# Designing a minibinder against a DUF4468 domain-containing protein

A protein surface that mixes hydrophobic side chains, tyrosine hydroxyls and exposed backbone poses a problem of balance. Covering its nonpolar parts is favorable, but each polar group taken out of water carries a cost unless it finds a new partner. The target here, a DUF4468 domain-containing protein from Ignavibacteriota, presents such a surface to a 78-residue minibinder. All structures and binding effects described here are predictions, and none has been measured experimentally.

Target sequence: MKYIYFLLLLSGLVTAQTNTANWKPIYDAGGQSLYIDVEDLSRFTGDDVYVWARQKFSIPIVIETISEKIHYALTYYLINKKLQRYSMLEVIYYDEDFNVLKSFSYNRKSTNEGYQYNYPILKGSDVEMILNKCMEYIPNEKK

Starting binder sequence: MKRTIRIEDDDEELELPLSEDFEVEPKSGDESIELRKKGDRLTARVNGTSISAGSNSRSFAHALQHLAPDVFFELVDN

Predicted structure:
């Protein structure tokens, strides 16, 4: 099937960034989608959650220094559940055919300055939905 | 559809009719933020780099969050 070909390409990219991936949808309709990888989430019982998100954009991003339109993104989020703040640690942009266009790496955890969470989680935002979905896979330390 | 943006030098908020084409230029030469809307595309030029996506789209929100976070948080209308 032609969709299996595209899924294998995406899975290959995700597998390179996690050993095993388990993508769950937050939304997937109208030519846009958001998935998170829930495979390793149960280990995040403290305040911090690290999660890969995979997005398809219905309206592509155009950045002047990038010659092709950006149709997909893979984003590594650090989300603090207690503070309700987040950072984007890594962003990988792809064209319509899933070729890498540009990657952005930001400082992972500011261990030196102690200020790791740059931005508040806004109500109604994708990051809020990502955190809510993550919490479905993170136990409340119940036994 | 209207969004409020804060022009950094003036500390003013502008309500933009996102359904119409527009351009917002810095009031002085020391401001590096420029915002334009043409059709369904919203363009932000921050420090010489242009970022364009659909207005009110998740793609625009995604790009600005890490490339121009100050612009993103000024544009978000809660």
């Amino acid at each position: 099937m032609k969709y299996i070909y595209f899924l294998l390409l995406l899975s290959g990219l995700v597998t390179a960034q996690t050993n095993t991936a388990n993508w769950k949808p937050i939304y997937d309709a109208g030519g846009q989608s958001l998935y998170i990888d829930v495979e390793d989430l149960s280990r995040f019982t403290g305040d911090d959650v690290y999660v890969w998100a995979r997005q398809k954009f219905s309206i592509p991003i155009v950045i002047e220094t990038i010659s092709e339109k950006i149709h997909y993104a893979l984003t590594y989020y650090l989300i603090n559940k207690k503070l309700q703040r987040y950072s984007m640690l890594e962003v990988i942009y792809y064209d319509e055919d899933f070729n890498v266009l540009k990657s952005f790496s930001y400082n992972r955890k500011s261990t030196n300055e102690g200020y790791q969470y740059n931005y508040p989680i806004l109500k109604g935002s994708d990051v809020e939905m990502i955190l809510n979905k993550c919490m479905e896979y993170i136990p409340n330390e119940k036994k | 559809m209207k969004r409020t943006i804060r022009i950094e030098d003036d500390d003013e908020e502008l309500e933009l009719p996102l359904s119409e084409d527009f351009e917002v230029e810095p009031k002085s030469g020391d401001e590096s933020i420029e915002l334009r809307k043409k059709g369904d595309r919203l363009t932000a030029r921050v420090n010489g780099t242009s970022i364009s996506a659909g207005s009110n789209s998740r793609s625009f929100a995604h790009a600005l969050q890490h490339l121009a976070p100050d612009v993103f948080f000024e544009l978000v209308d809660n």

In the starting model, the binder's helix lies against target strands bearing F57, M88, V91, Y93 and F104. Its sixth strand pairs with the target backbone at V62 and E64, and its seventh reaches target Y119, P120 and L122. Each trial mutates the parent sequence, meaning the best design so far, and mutations are carried forward only when predicted binding improves.

## The helix and its flanking strands

A63→G may leave the binder about as potent as the parent sequence, according to the prediction. In the helix, the alanine methyl rests against target I61. Glycine removes that group, but the variant cannot be placed reliably on the target, so the result has no secure structural explanation.

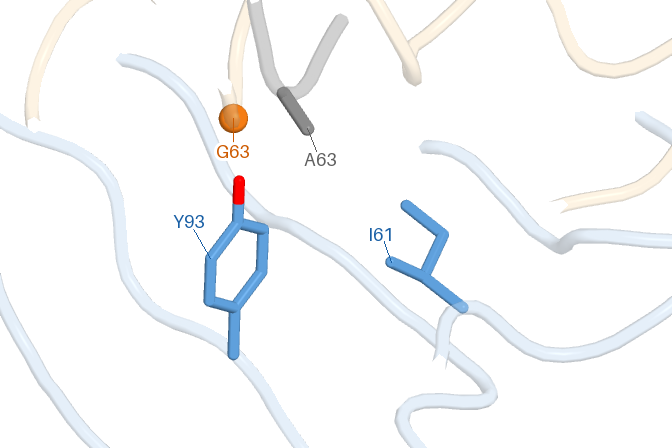
Binder A63→G beside target I61 and Y93, with the old side chain in gray, the new in orange and target residues in blue, as in all close-ups. Throughout, dashed lines are the polar contacts of just the one model drawn; a bond that most other predictions lack is treated as absent in the text.

For F73→Y, the computed verdict is an equivalent binder. This seventh-strand phenylalanine touches target Y119, P120 and L122. Tyrosine keeps the first two contacts and hydrogen-bonds to target Y86 and the P120 backbone. Elsewhere, binder H62 loses its contacts with target T75 and M88, and binder R58 its packing against target D126, so gains and losses may cancel.

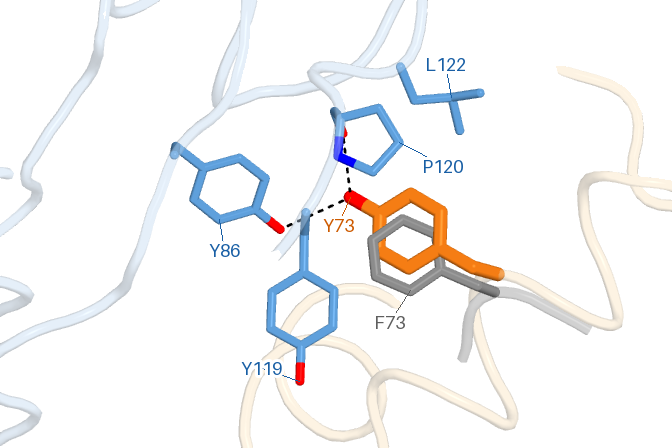
Binder F73→Y with target Y86, Y119, P120 and L122.

With T49→V/A53→V, predicted binding stays put. Both sixth-strand residues initially only graze the target, whereas V49 meets target T65 and V53 meets target I61. Binder R58 again loses its packing against target D126. The added nonpolar contact apparently brings little net benefit.

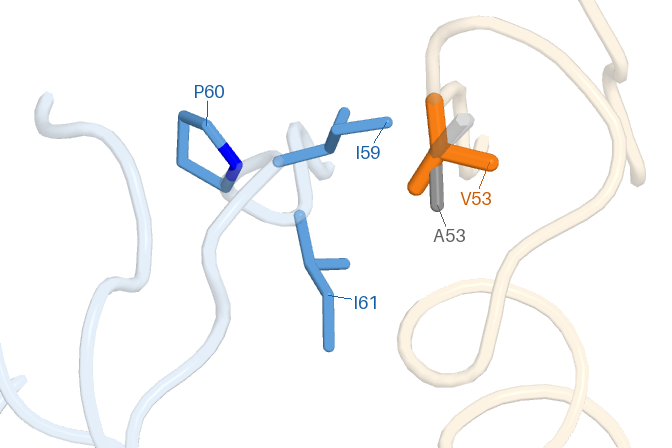
Binder A53→V near target I59, P60 and I61.

After N56→D/F72→Q, the modelled affinity is higher, and both mutations enter the parent sequence. N56, in the loop before the helix, has no stable partner, while aspartate hydrogen-bonds to target S58. In the seventh strand, F72 contacts target L122; glutamine keeps that contact, extends to Y119 and P120, and hydrogen-bonds to the P120 backbone.

The surrounding interface also adjusts. Binder R6 reaches target L122, and binder Q65 settles against target Y119, moving its hydrogen bond there from Y86. Binder H66 and L67 lose packing against target Y106 and F104, respectively. Better pairing of polar groups plausibly explains the gain, although neither mutation can be credited separately.

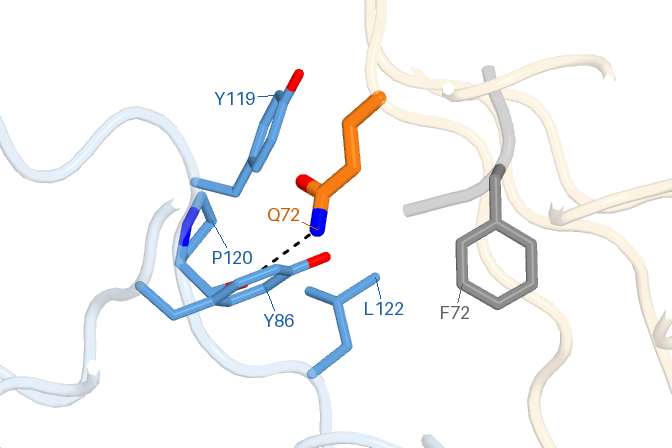
Binder F72→Q with target Y86, Y119, P120 and L122, the old binder superimposed on the new pose.

## The helix against the target's strands

The A53→N/Q65→I variant, set against the parent sequence, is predicted to be a weaker binder. Binder A53 only brushes target I59 and P60, while Q65, in the helix, lies against target M88 and Y119 and hydrogen-bonds to the latter. An isoleucine side chain cannot make that bond, but the variant's placement is uncertain and either mutation could be responsible.

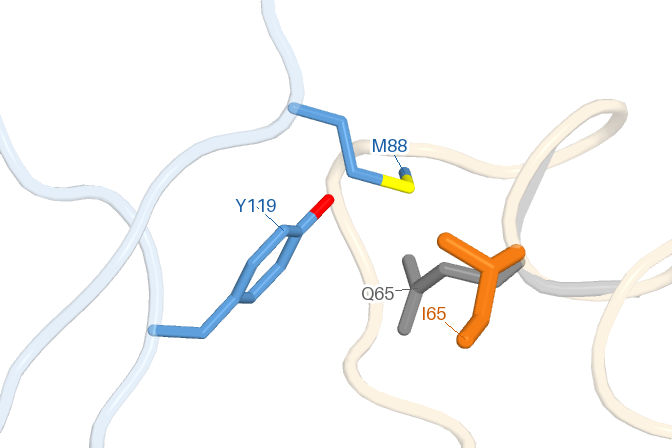
Binder Q65→I with target M88 and Y119.

H66→T seems to enhance predicted affinity greatly, and it is carried forward. In the helix, histidine contacts target Y93 and F104 and hydrogen-bonds to Y106. Threonine touches V91 as well as Y93 and F104, hydrogen-bonds to Y93, and engages Y106 through its own backbone. Binder L67 also regains target F104, and binder D56 comes against target I59. A compact side chain offering both a methyl and a hydroxyl probably fits this patch of valine and aromatic rings better than the larger imidazole does.

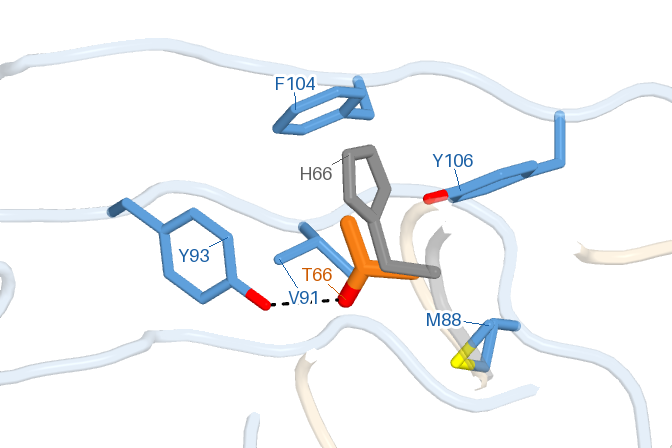
Binder H66→T among target M88, V91, Y93, F104 and Y106.

For Q65→D, the predicted verdict is a severely impaired binder. Aspartate still touches target M88, but loses both the packing and the hydrogen bond that glutamine makes with target Y119. The likely difficulty is a shorter reach combined with a negative charge, which is costly to remove from water beside a methionine. Aspartate is also less favorable within a helix.

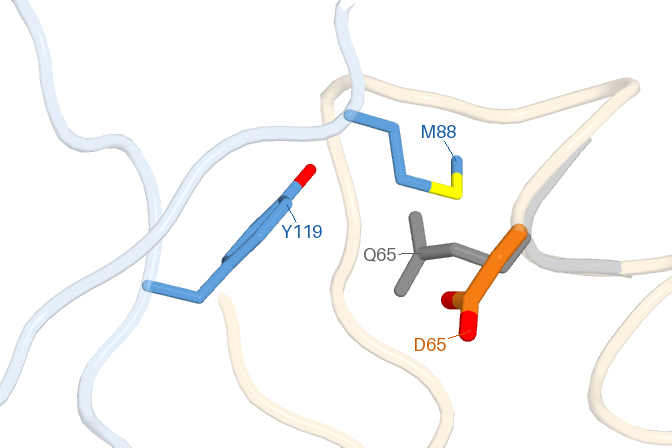
Binder Q65→D with target M88 and Y119.

## The target segment from F57 to E64

With S52→P, computed binding goes down. Serine in the sixth strand makes a main-chain hydrogen bond with target V62, and proline touches V62 without making that bond. Binder H62 also loses contacts with target T75 and V91, while binder S59 and A63 shift among neighboring target residues. Proline lacks an amide hydrogen and restricts the backbone, so disrupted strand pairing is the natural inference.

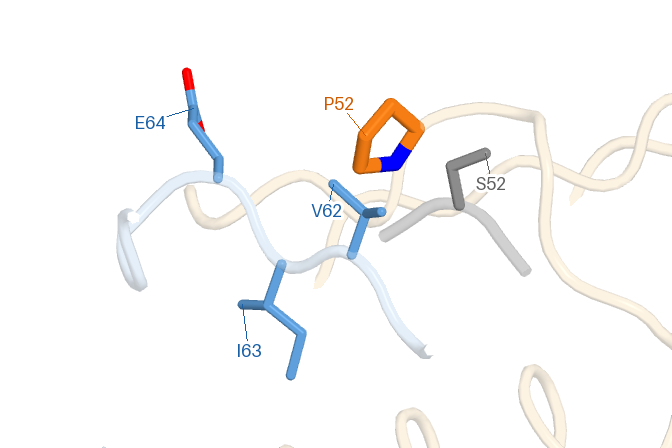
Binder S52→P alongside target V62, I63 and E64.

After I51→K/A63→M, the expected affinity is lower. Lysine in the sixth strand lies against target I63, which the original isoleucine only skims, and methionine extends the helix's contact from target I61 to I63 as well. However, binder H62 loses its packing against target F57 and its hydrogen bond to Y93, and binder S50 loses packing against target E64. Crowding by methionine or a charge beside nonpolar residues could be responsible; the trial does not separate them.

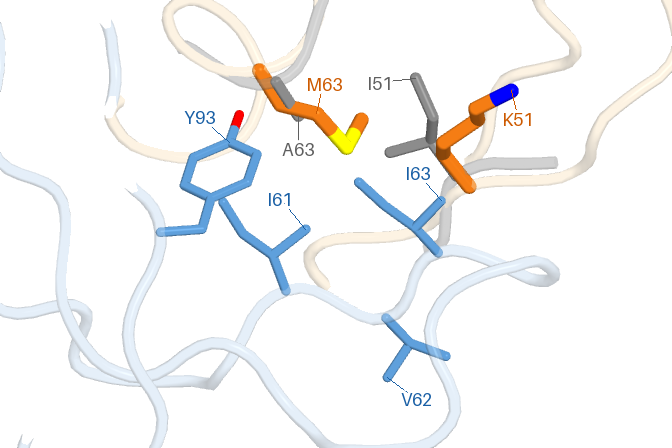
Binder I51→K/A63→M with target I61, V62, I63 and Y93.

The S59→G variant is modelled as a stronger binder than the parent sequence and replaces it. Serine, early in the helix, rests against target F57 and I61, which glycine scarcely reaches. Binder D56, H62 and A63 each lose an interaction as well, with target I59, Q55 and I61, respectively. Removing the side chain might relieve a tight fit, but the contacts do not explain the improvement.

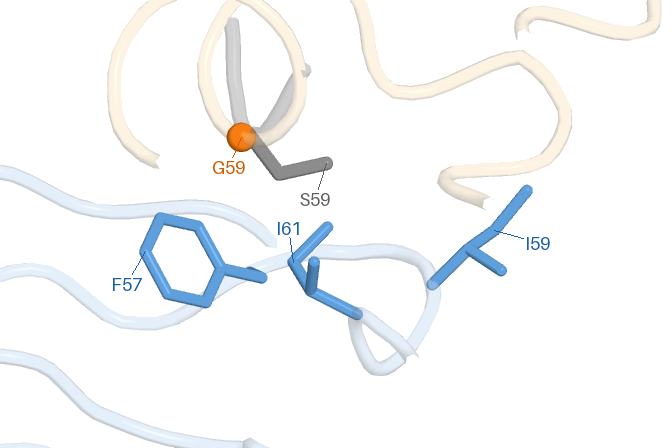
Binder S59→G near target F57, I59 and I61.

## The binder's sixth and seventh strands

L75→F seems to diminish predicted affinity sharply. This seventh-strand leucine sits at the fringe of target G124, S125 and D126, while phenylalanine makes only glancing contact with L122. Binder D56 loses its hydrogen bonds to the backbone of target S58 and I59, and binder Q65 switches its bond from target Y119 to Y86. The rigid ring may alter how the whole binder sits, since its local contacts hardly account for so large an effect.

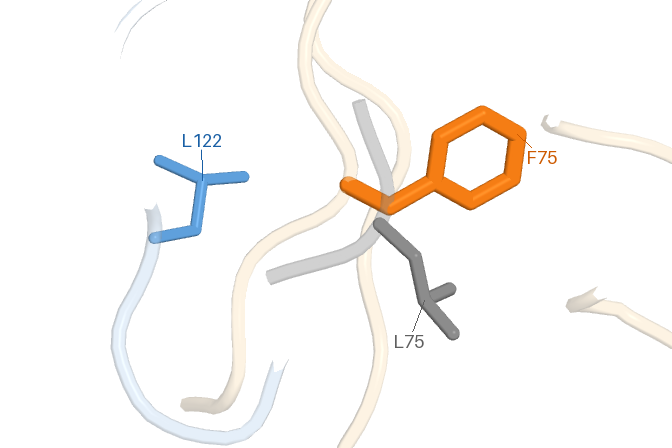
Binder L75→F near target L122, the old binder superimposed on the new pose.

S52→K may leave the binder just as potent as the parent sequence in the model. Lysine preserves the main-chain hydrogen bond to target V62, and binder R45 gains a salt bridge with target E64 without evident benefit. Together with the proline result, this suggests that position 52 contributes chiefly through its backbone.

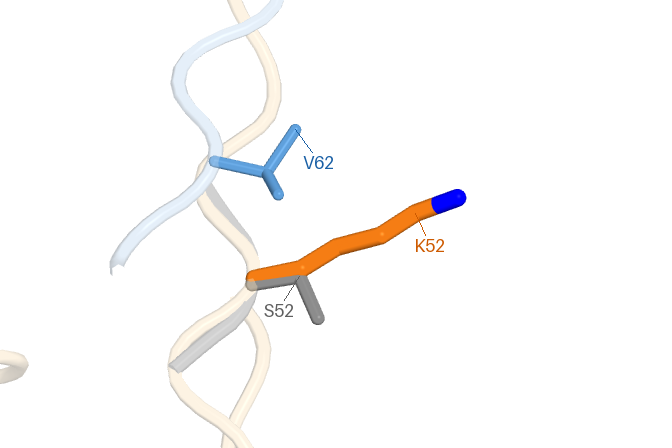
Binder S52→K opposite target V62.

For P26→I/E74→D, the computed verdict is an equivalent binder. Loop position 26 has no persistent target contact with either residue. In the seventh strand, aspartate keeps glutamate's hydrogen bond to target Y86 but gives up packing against Y86 and S125. The shorter carboxylate appears sufficient in this combination.

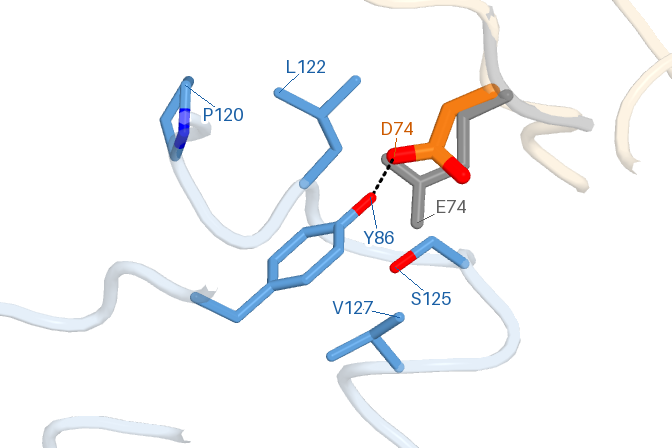
Binder E74→D with target Y86, P120, L122, S125 and V127.

With S50→A/E74→D, predicted binding holds steady. Alanine in the sixth strand retains serine's packing against target E64 and its hydrogen bonds to that residue, which come from the binder backbone. D74 again keeps the bond to target Y86, this time resting against L122 in place of Y86 and S125. The salt bridge between binder R45 and target E64 also appears. Preserved hydrogen bonding at both mutated sites may explain the tolerance.

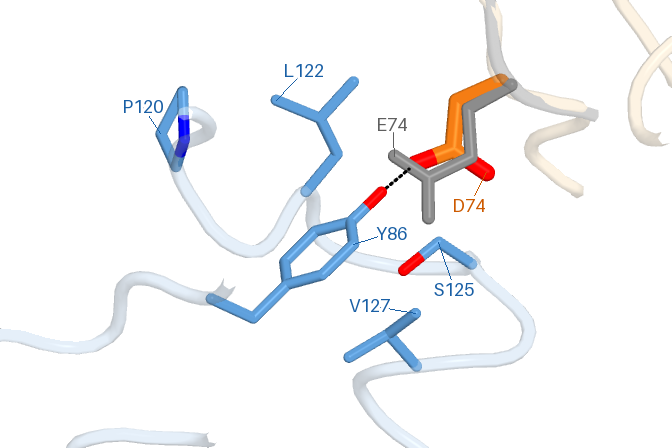
Binder E74→D, from the S50→A/E74→D variant, with target Y86, P120, L122, S125 and V127.

After S50→A alone, the computed affinity is about the same. The contacts with target E64 persist, and binder R45 again forms its salt bridge. Isolating the mutation supports the inference that the serine hydroxyl is dispensable.

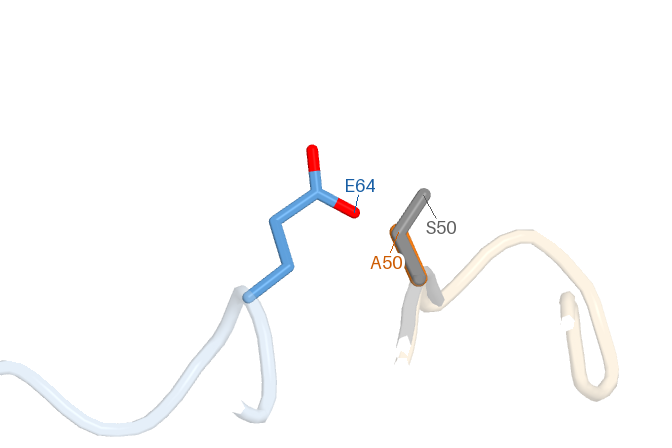
Binder S50→A beside target E64.

The L75→Q variant, set against the parent sequence, is predicted to bind about equally well. Like leucine, glutamine stays at the margin of target G124, S125 and D126. Binder E74 trades packing for a hydrogen bond at target S125, binder D56 does the reverse at target I59, and binder Q65 moves its bond from target Y119 to Y86. That last switch also occurs with L75→F, so it is unlikely by itself to explain the phenylalanine penalty. Shape or flexibility may matter more than hydrophobicity at position 75.

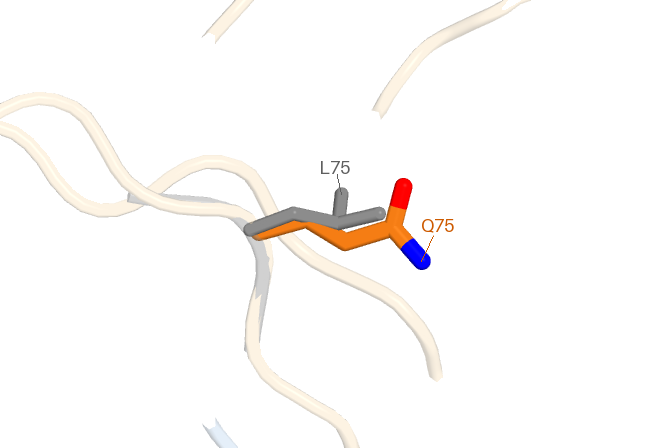
Binder L75→Q, with no target residue near enough to be drawn.

## The helix beside target I61 and I63

A63→S seems to leave predicted affinity intact. In the current parent sequence, alanine only lightly approaches target I61, I63 and Y93, and serine does the same. The small hydroxyl appears to be accommodated without gaining a partner on the target.

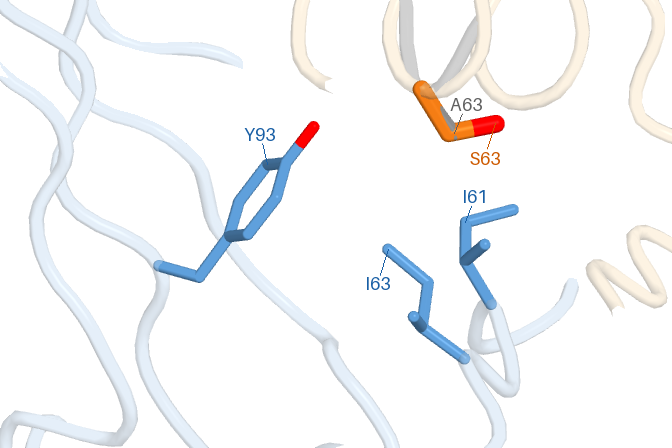
Binder A63→S near target I61, I63 and Y93.

## The interface as a whole

The best design carries N56→D/S59→G/H66→T/F72→Q. It is predicted to bind far better than the starting sequence, and its interface is modelled with confidence.

Final binder sequence: MKRTIRIEDDDEELELPLSEDFEVEPKSGDESIELRKKGDRLTARVNGTSISAGSDSRGFAHALQTLAPDVQFELVDN

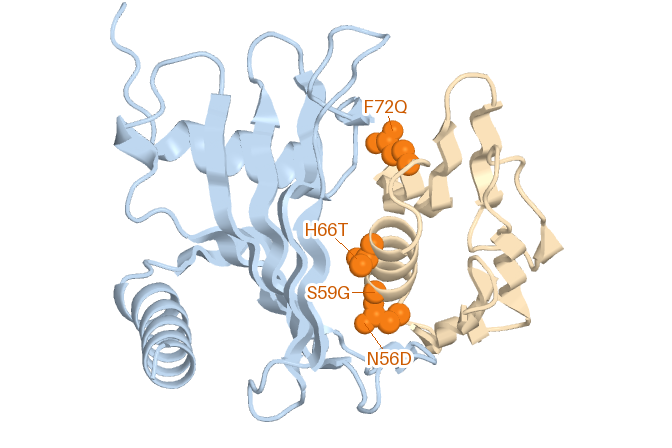
The final complex, with the target in pale blue, the binder in pale orange and side chains that differ from the start as orange spheres.

The predictions favor a binder whose helix fits compactly against the target's strands while pairing with their tyrosine hydroxyls. The clearest preference is for threonine over histidine at binder position 66, facing target V91, Y93 and F104. Around it, binder H62 hydrogen-bonds to target T75 and Y93, binder L67 covers target I63 and F104, and binder R58 forms a salt bridge with target D126, although these three positions are untested by mutation. Glycine is favored over serine at binder position 59, small residues are tolerated at 63, and the long, neutral glutamine is preferred at 65.

On either side of the helix, the predictions favor hydrogen bonds to the target backbone. Binder D56 and Q72, beneficial as a pair, supply a carboxylate for target S58 and I59 and an amide for target P120. Binder positions 50 and 52 pair with target E64 and V62 through the main chain and allow some side-chain variation, while either acidic residue at 74 reaches target Y86.

The changes to avoid on the binder are aspartate at 65, phenylalanine at 75 and proline at 52, along with the combinations A53→N/Q65→I and I51→K/A63→M. Added bulk brings no predicted gain in these trials, and the models instead favor side chains that fit the available space and leave the backbone pairing intact.